# Reshaping a nanobody against a dinitrogenase cofactor biosynthesis protein

The starting design is a 123-residue nanobody set against a helix and neighboring loops of a dinitrogenase iron-molybdenum cofactor biosynthesis protein from Bacillota. All structures and outcomes here are computed, not measured.

Target: MKIAIPVNENKPGTDICASFGRAPYYMLHDTESKQTEYLANAAAQSQGGAGLRAAQFIIDSGAEAVLTVRCGQNAANVLNAAGVKIYQTTFDKADENLAAFQEGKLNLLTDIHPGFHKHS

Starting nanobody: QVQLQESGGGLVQPGGSLRLSCAASGDISNLKAVGWYRQAPGHQRELVAVKYRGRDPFYTESVKGRFTISRDNARKMVYLQMNSLKPEDTAVYYCNARLRIDGAPSYSSQDYWGQGTQVTVSS

Modelled complex:
Amino acid sequence: MKIAIPVNENKPGTDICASFGRAPYYMLHDTESKQTEYLANAAAQSQGGAGLRAAQFIIDSGAEAVLTVRCGQNAANVLNAAGVKIYQTTFDKADENLAAFQEGKLNLLTDIHPGFHKHS
Amino acid sequence: QVQLQESGGGLVQPGGSLRLSCAASGDISNLKAVGWYRQAPGHQRELVAVKYRGRDPFYTESVKGRFTISRDNARKMVYLQMNSLKPEDTAVYYCNARLRIDGAPSYSSQDYWGQGTQVTVSS
Repeated sequence: MKIAIPVNENKPGTDICASFGRAPYYMLHDTESKQTEYLANAAAQSQGGAGLRAAQFIIDSGAEAVLTVRCGQNAANVLNAAGVKIYQTTFDKADENLAAFQEGKLNLLTDIHPGFHKHS
Repeated sequence: QVQLQESGGGLVQPGGSLRLSCAASGDISNLKAVGWYRQAPGHQRELVAVKYRGRDPFYTESVKGRFTISRDNARKMVYLQMNSLKPEDTAVYYCNARLRIDGAPSYSSQDYWGQGTQVTVSS
């Protein structure tokens, strides 16, 4: 399974990036081959639509899950329609969140919305 | 401004135990996490254990149940108790401290690293 994580640097030990669409890099990890690669985000400096571009980029990379701090509703809709699940990070480092995900310790991002209030 | 110094490494037989210590100096008032990493020759540095303030420790799968991270806040010490050591645990072990950066997002941190202490597990 391929997992994508927005990150600040293109090296092991990097912090996650809180900006889903404007991260300088995405860490792409394949749990079967154990390979990790860092894909530069050419659209990080674009004037608009970064979240949607990032969602499409992640889909095209073959990722089946993304681990992120936050994700905009439009990007989330695109990812969900493509069958890419979105998990909320709980650690600072990409490697820590990846390990926690593989142990089933991360929650789906949509599970953080309160059940008694509807957020627009 | 923060300095970390590891100690307690050495040569030990398989099945043996070691306790690593990490002494912190400087201002750690913004400390958010402490951790241990290790690096074997020809390999990348890998996570061993991390402890975030107010959270349970997290361990990589290969050490879970054998290693325990702890800290003594009054003495500014971080420990790694290593039990049931295997030859695969042979590495240089590094202490890590992470401080919150004032004015930065909560996911950003300033990392500090020790110089490392060698652990060798050999018959």

Numbering runs sequentially along each chain, without an antibody scheme. In binding loop CDR2, the nanobody's Tyr52, Arg55 and Phe58 gather around the target's Phe91. Its Lys32, Arg98 and Asp111 form salt bridges with the target's Asp92, Glu96 and Lys93, respectively. Every swap is in the nanobody, and each variant is built on and compared with the running best, initially this design.

## Methionine in place of Tyr52, leucine in place of Tyr107, proline in place of Asp111

What follows from changing CDR2 and CDR3 together?

Prediction: Computed binding falls sharply, leaving no reliable pose. Tyr52 packs against the target's Phe91, Asp92 and Glu96, hydrogen bonding to Glu96 and the Asp92 backbone. Methionine lacks its ring and hydroxyl, and proline cannot keep Asp111's salt bridge. Either loss could matter.

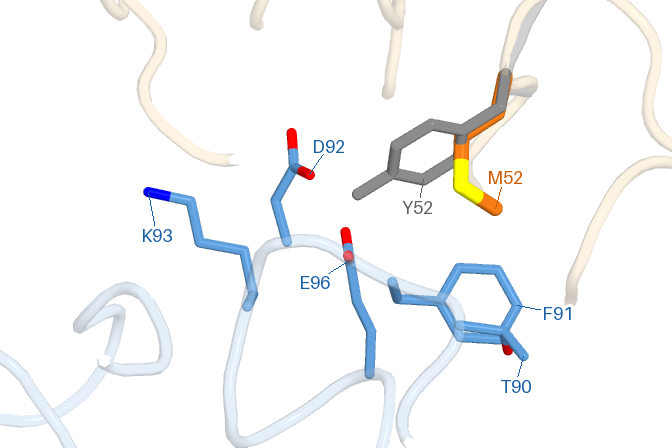
Methionine in place of Tyr52, overlaid on the earlier pose near Phe91, Asp92 and Glu96, with the old side chain gray, the new orange and target residues blue. Throughout, dashed lines are the polar contacts of just the one model drawn; only those that persist from model to model count as bonds in the text.

## Tryptophan in place of both Phe58 and Tyr107

How do two larger rings fare?

Prediction: They are computed to be very unfavorable, with no dependable placement. Phe58 lies against the target's Phe91, Ala99, Ala100 and Glu103, and Tyr107 against Ala18. Tryptophan may crowd either site.

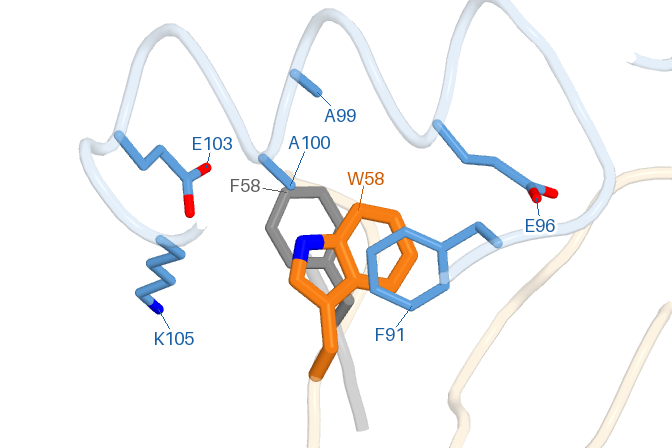
Tryptophan in place of Phe58, near Phe91, Ala99, Ala100 and Glu103.

## Arginine in place of Val50, glutamine in place of Arg55, tyrosine in place of Asp111

What does redistributing charge do?

Prediction: Computed binding drops steeply, and the pose is uncertain. Val50 packs on the target's Glu96, where arginine offers a complementary charge but may not fit. Glutamine may also miss Arg55's contacts with the target's Thr90 and Phe91, while tyrosine removes Asp111's charge.

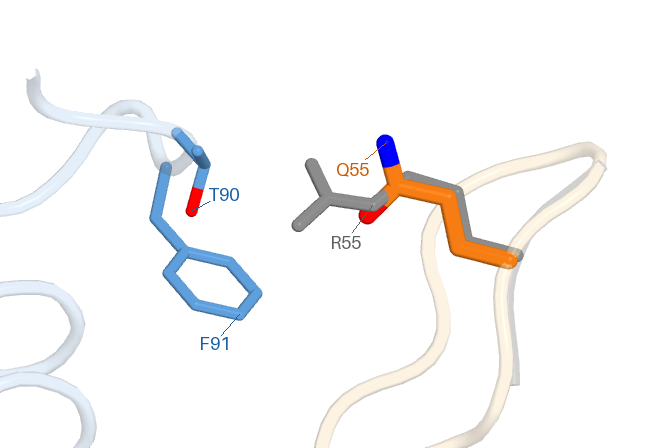
Glutamine in place of Arg55, overlaid on the earlier pose beside Thr90 and Phe91.

## Leucine in place of Tyr52, arginine in place of Ser109

What comes of an aliphatic residue in CDR2 and a positive one in CDR3?

Prediction: Computed binding goes far down, without a trustworthy pose. Ser109 only grazes the target's Asp15 and Asp92. Whatever arginine offers these acids, leucine cannot make Tyr52's hydrogen bonds, a plausible cost.

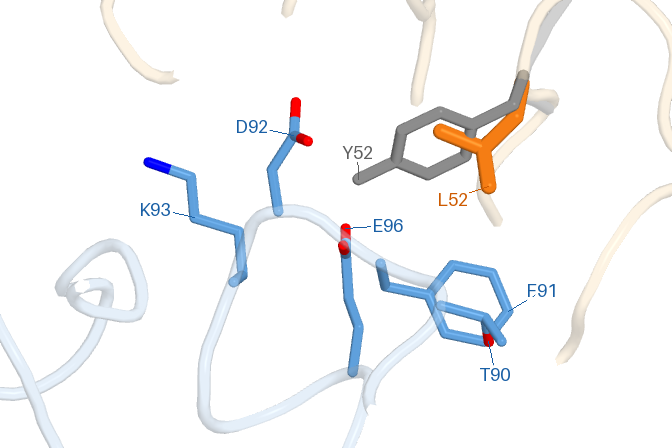
Leucine in place of Tyr52, overlaid on the earlier pose near Phe91, Asp92 and Glu96.

## Leucine in place of Tyr52, glutamate in place of Arg98, threonine in place of Ser108

How does leucine fare alongside a CDR3 charge reversal?

Prediction: The combination is computed to be strongly unfavorable, with no settled pose. Besides losing the tyrosine, it replaces Arg98's salt bridge to the target's Glu96 with likely repulsion. Ser108 has no steady contact to lose.

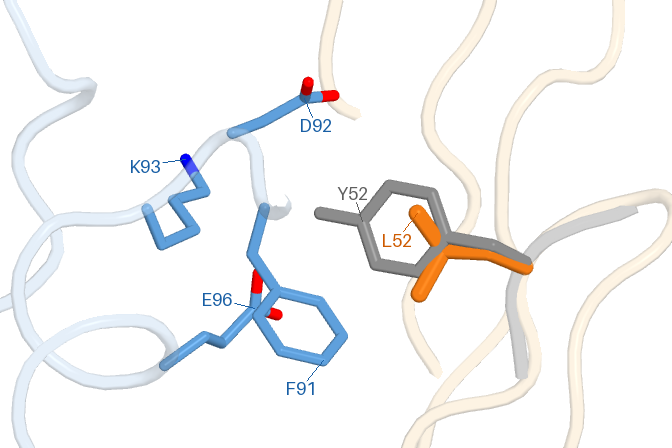
Leucine in place of Tyr52, overlaid on the earlier pose beside Phe91, Lys93 and Glu96.

## Alanine in place of Ser109, serine in place of Asp111

What happens when two CDR3 side chains shrink?

Prediction: Computed binding goes down heavily, and no clear pose emerges. Serine relieves Asp111's like-charge encounter with the target's Asp15 but forfeits the bridge to Lys93. Alanine removes a hydroxyl near the target's Asp92. Either polar group may help position the loop.

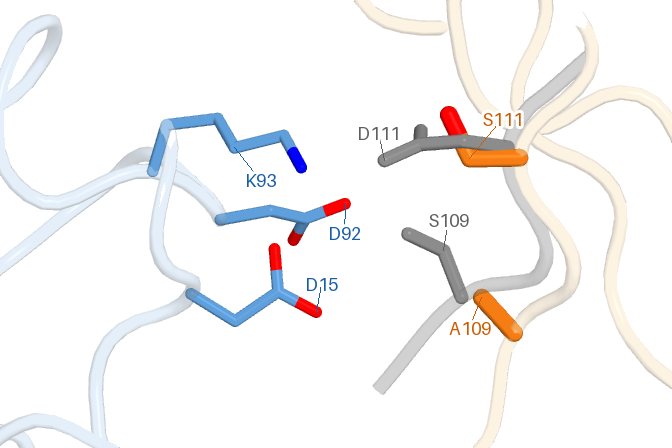
Alanine in place of Ser109 and serine in place of Asp111, overlaid on the earlier pose near Asp15, Asp92 and Lys93.

## Tryptophan in place of Tyr52, phenylalanine in place of Tyr107

How interchangeable are aromatic rings?

Prediction: Computed binding declines sharply, with no credible pose. Phenylalanine could in principle still pack on the target's Ala18. Tryptophan is bulkier than Tyr52 and lacks its hydroxyl, making it the likelier cause, though neither swap is isolated.

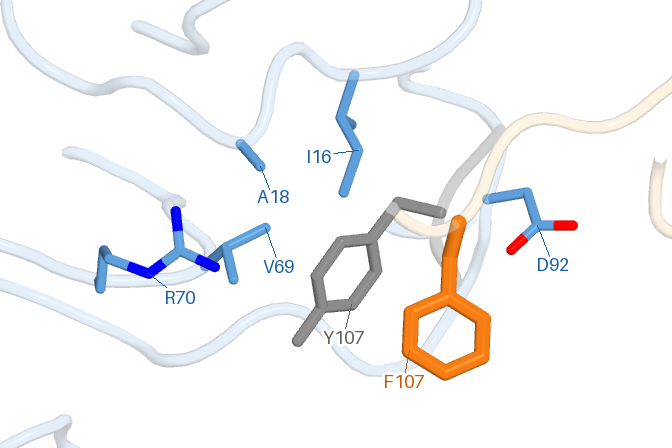
Phenylalanine in place of Tyr107, overlaid on the earlier pose near Ile16, Ala18 and Val69.

## Asparagine in place of Arg98, tryptophan in place of Tyr107

What do a neutral amide and a larger ring bring to CDR3?

Prediction: The pair is computed to be highly unfavorable, leaving placement unresolved. Short, uncharged asparagine cannot form Arg98's salt bridge with the target's Glu96. Tryptophan near the target's Ala18 may contribute too.

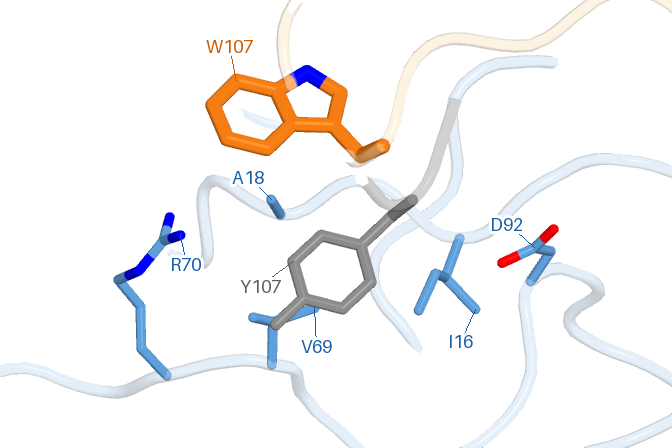
Tryptophan in place of Tyr107, overlaid on the earlier pose near Ala18, Val69 and Arg70.

## Phenylalanine in place of Arg55, isoleucine in place of Phe58, asparagine in place of Ser109

What results from rearranging CDR2's rings and adding a CDR3 amide?

Prediction: Computed binding goes up, and this becomes the running best. Phe55 packs on the target's Thr90 and Phe91, giving up arginine's hydrogen bond. Ile58 covers the target's Phe91, Ala99 and Ala100 but leaves Glu103, and Asn109 hydrogen bonds to Asp92.

The nanobody's Pro57 and Tyr59 gain backbone hydrogen bonds to the target's Lys105 and Glu103, respectively, and several like-charge encounters disappear. Smaller isoleucine may let CDR2 settle closer, but the three swaps share the credit.

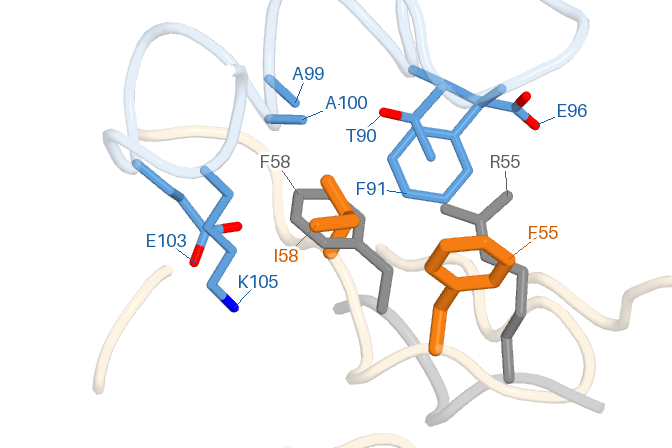
Isoleucine in place of Phe58 and phenylalanine in place of Arg55, near Thr90, Phe91, Ala99 and Ala100.

## Leucine in place of Tyr52, tryptophan in place of Ile58

How does the revised CDR2 respond to moving a ring?

Prediction: Computed binding plunges, with no reliable pose. Tyr52's hydrogen bonds are again unavailable, and tryptophan may overfill Ile58's spot against the target's Phe91, Ala99 and Ala100.

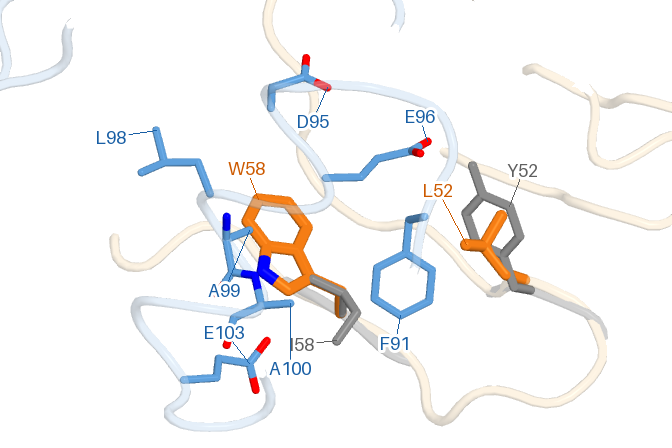
Tryptophan in place of Ile58 and leucine in place of Tyr52, overlaid on the earlier pose near Phe91, Glu96 and Ala99.

## Phenylalanine in place of Lys32, proline in place of Ser106

What do a CDR1 ring and a CDR3 proline do?

Prediction: They are computed to be very unfavorable, and the pose shifts. Lys32's salt bridge to the target's Asp92 goes, as do contacts from Tyr52 and Arg98 to that acid. Phe32 instead meets the target's Asp60 and Ser61, and Pro106 meets Glu64. Lysine's charge probably helps anchor the original placement.

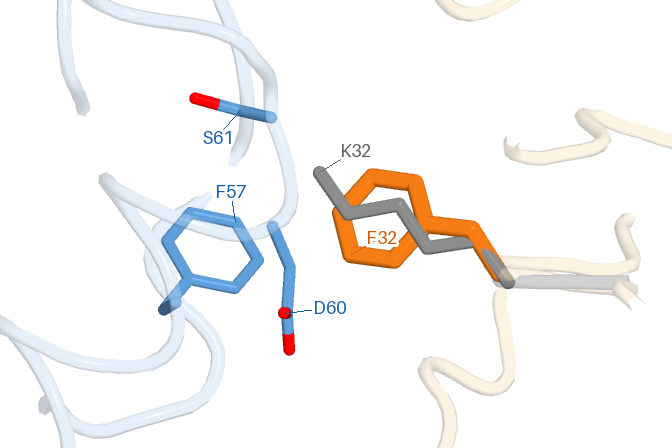
Phenylalanine in place of Lys32, near Phe57, Asp60 and Ser61, with the old binder overlaid on the new pose.

## Histidine in place of Tyr59, proline in place of Ser106

How does that proline fare with a CDR2 partner?

Prediction: Computed binding rises, and both swaps join the running best. His59 keeps the backbone bond to the target's Glu103, Pro106 makes no steady contact, and the nanobody's Tyr37 loses a hydrogen bond to Glu96. These contacts do not explain the gain. Proline's acceptance here points to Phe32 as the previous variant's problem.

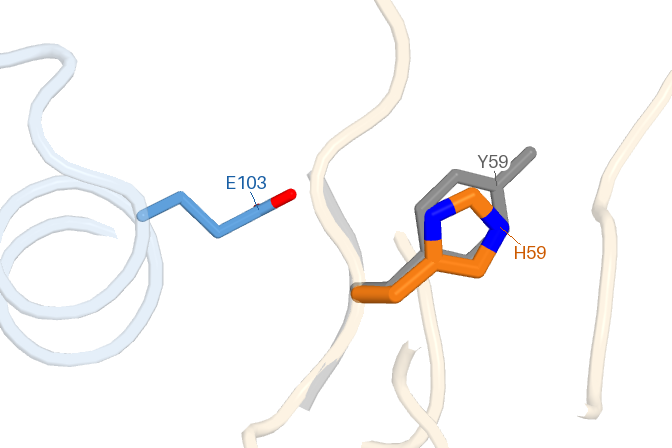
Histidine in place of Tyr59, beside Glu103.

## Phenylalanine in place of Ile58, tyrosine in place of His59, serine in place of Pro106

What does restoring three starting residues do?

Prediction: Computed binding goes far down, and the pose becomes uncertain. This sequence differs from the earlier running best carrying Phe55 and Asn109 only at position 58. In that setting, isoleucine appears to suit the target's Phe91, Ala99 and Ala100 much better, although phenylalanine sits there in the starting design.

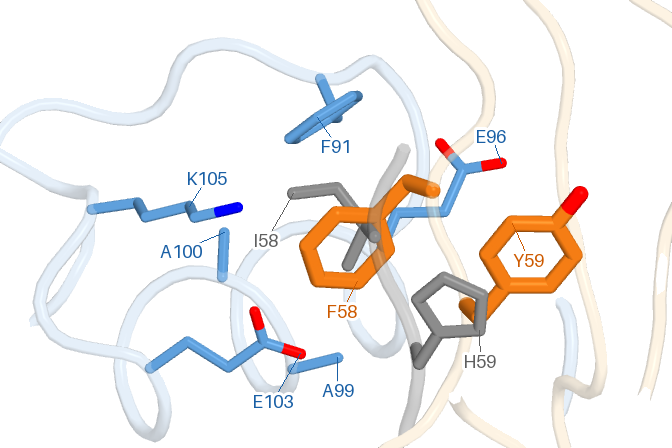
Phenylalanine in place of Ile58 and tyrosine in place of His59, near Phe91, Ala99 and Glu103.

## Arginine in place of Pro57, lysine in place of Ile58

What do two positive charges do in CDR2?

Prediction: They are computed to be deeply unfavorable, with no convincing pose. Lysine brings charge to Ile58's nonpolar patch. Arginine may repel the target's Lys105 or loosen the backbone through which Pro57 bonds to it.

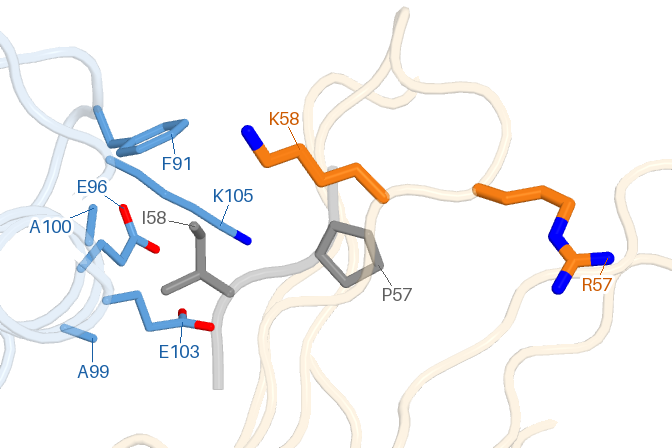
Lysine in place of Ile58 and arginine in place of Pro57, overlaid on the earlier pose near Phe91, Glu103 and Lys105.

## Proline in place of Asn109, glycine in place of Asp111

What follows from altering CDR3's backbone flexibility?

Prediction: Computed binding falls steeply, leaving no dependable pose. Proline cannot donate Asn109's hydrogen bond to the target's Asp92. Asp111 now only brushes the target's Lys93, so glycine may act mainly through loop shape.

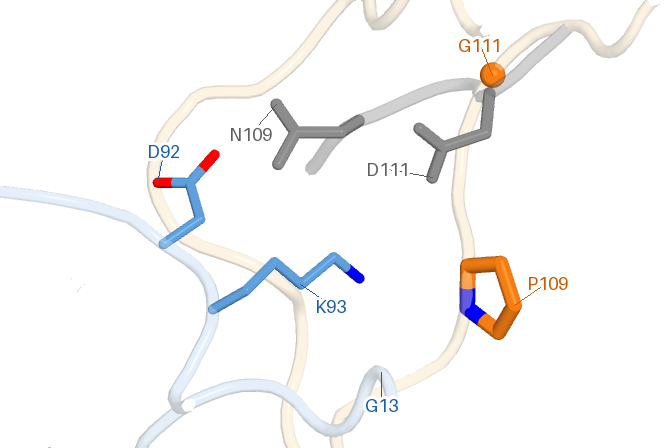
Proline in place of Asn109 and glycine in place of Asp111, overlaid on the earlier pose near Asp92 and Lys93.

## Proline in place of Asp102, lysine in place of Tyr107

How does a more positive CDR3 fare?

Prediction: The pair is computed to be favorable and enters the running best. Neither position touches the target steadily, before or after, so contacts give no explanation. A stiffer loop or its altered charge might help.

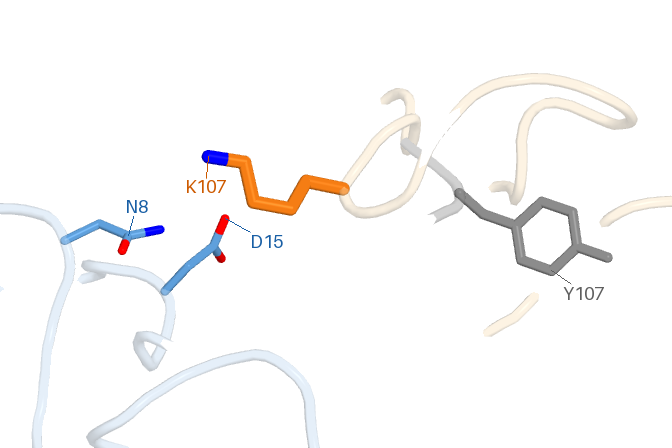
Lysine in place of Tyr107, with Asn8 and Asp15 drawn and the old binder overlaid on the new pose.

## Proline in place of Arg53, tyrosine in place of both His59 and Asn109

What do a CDR2 proline and two tyrosines bring?

Prediction: Computed binding goes down, so the running best stands. Tyr109 trades asparagine's hydrogen bond with the target's Asp92 for bonds to Asp15 and Lys93, and packs on Asp15 and Asp92. Tyr59 keeps its backbone bond, and position 53 stays out of steady contact. The added contacts may be offset by Arg98's positive charge now lying near the target's Lys93, or by undoing His59.

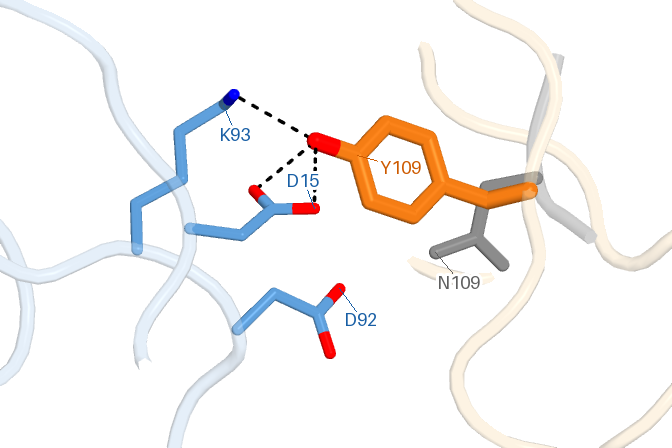
Tyrosine in place of Asn109, near Asp15, Asp92 and Lys93.

## Valine in place of Ile58, aspartate in place of Arg98

What comes of trimming one side chain and reversing another's charge?

Prediction: Computed binding drops sharply, with no trustworthy pose. Arg98 now bridges both Asp92 and Glu96 of the target, which would likely repel aspartate. Valine's smaller surface cannot be judged separately.

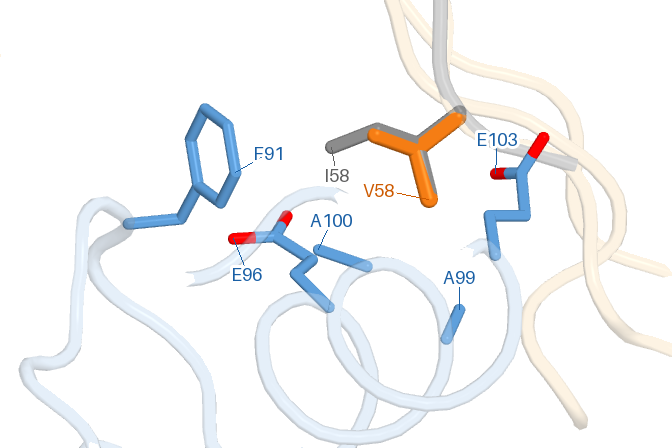
Valine in place of Ile58, overlaid on the earlier pose near Phe91, Ala99 and Ala100.

## What this target wants from a binder

The best design carries Phe55, Ile58, His59, Pro102, Pro106, Lys107 and Asn109. Its computed binding is far above the start's, with a confidently modelled interface.

Final nanobody: QVQLQESGGGLVQPGGSLRLSCAASGDISNLKAVGWYRQAPGHQRELVAVKYRGFDPIHTESVKGRFTISRDNARKMVYLQMNSLKPEDTAVYYCNARLRIPGAPPKSNQDYWGQGTQVTVSS

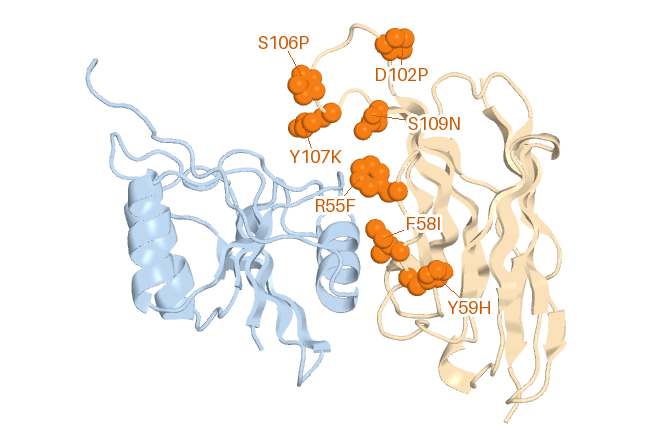
The final complex, with the target pale blue, the binder pale orange and side chains that differ from the start as orange spheres.

The predictions favor nonpolar cover around the target's Phe91: the nanobody's Phe55 toward Thr90 and compact Ile58 toward Ala99 and Ala100. Tyr52 supplies both a ring and hydrogen bonds beside the target's Asp92 and Glu96. These acids also favor positive partners, Lys32 and Arg98, with Asn109 as a further hydrogen bond donor to Asp92. The nanobody's backbone at positions 57 and 59 holds the edge formed by the target's Lys105 and Glu103.

The predictions argue against replacing Tyr52, removing the positive charge at 32 or 98, and placing tryptophan, lysine or, in the revised loop, phenylalanine at 58. Because these swaps come in combinations, most of those cautions remain inferences.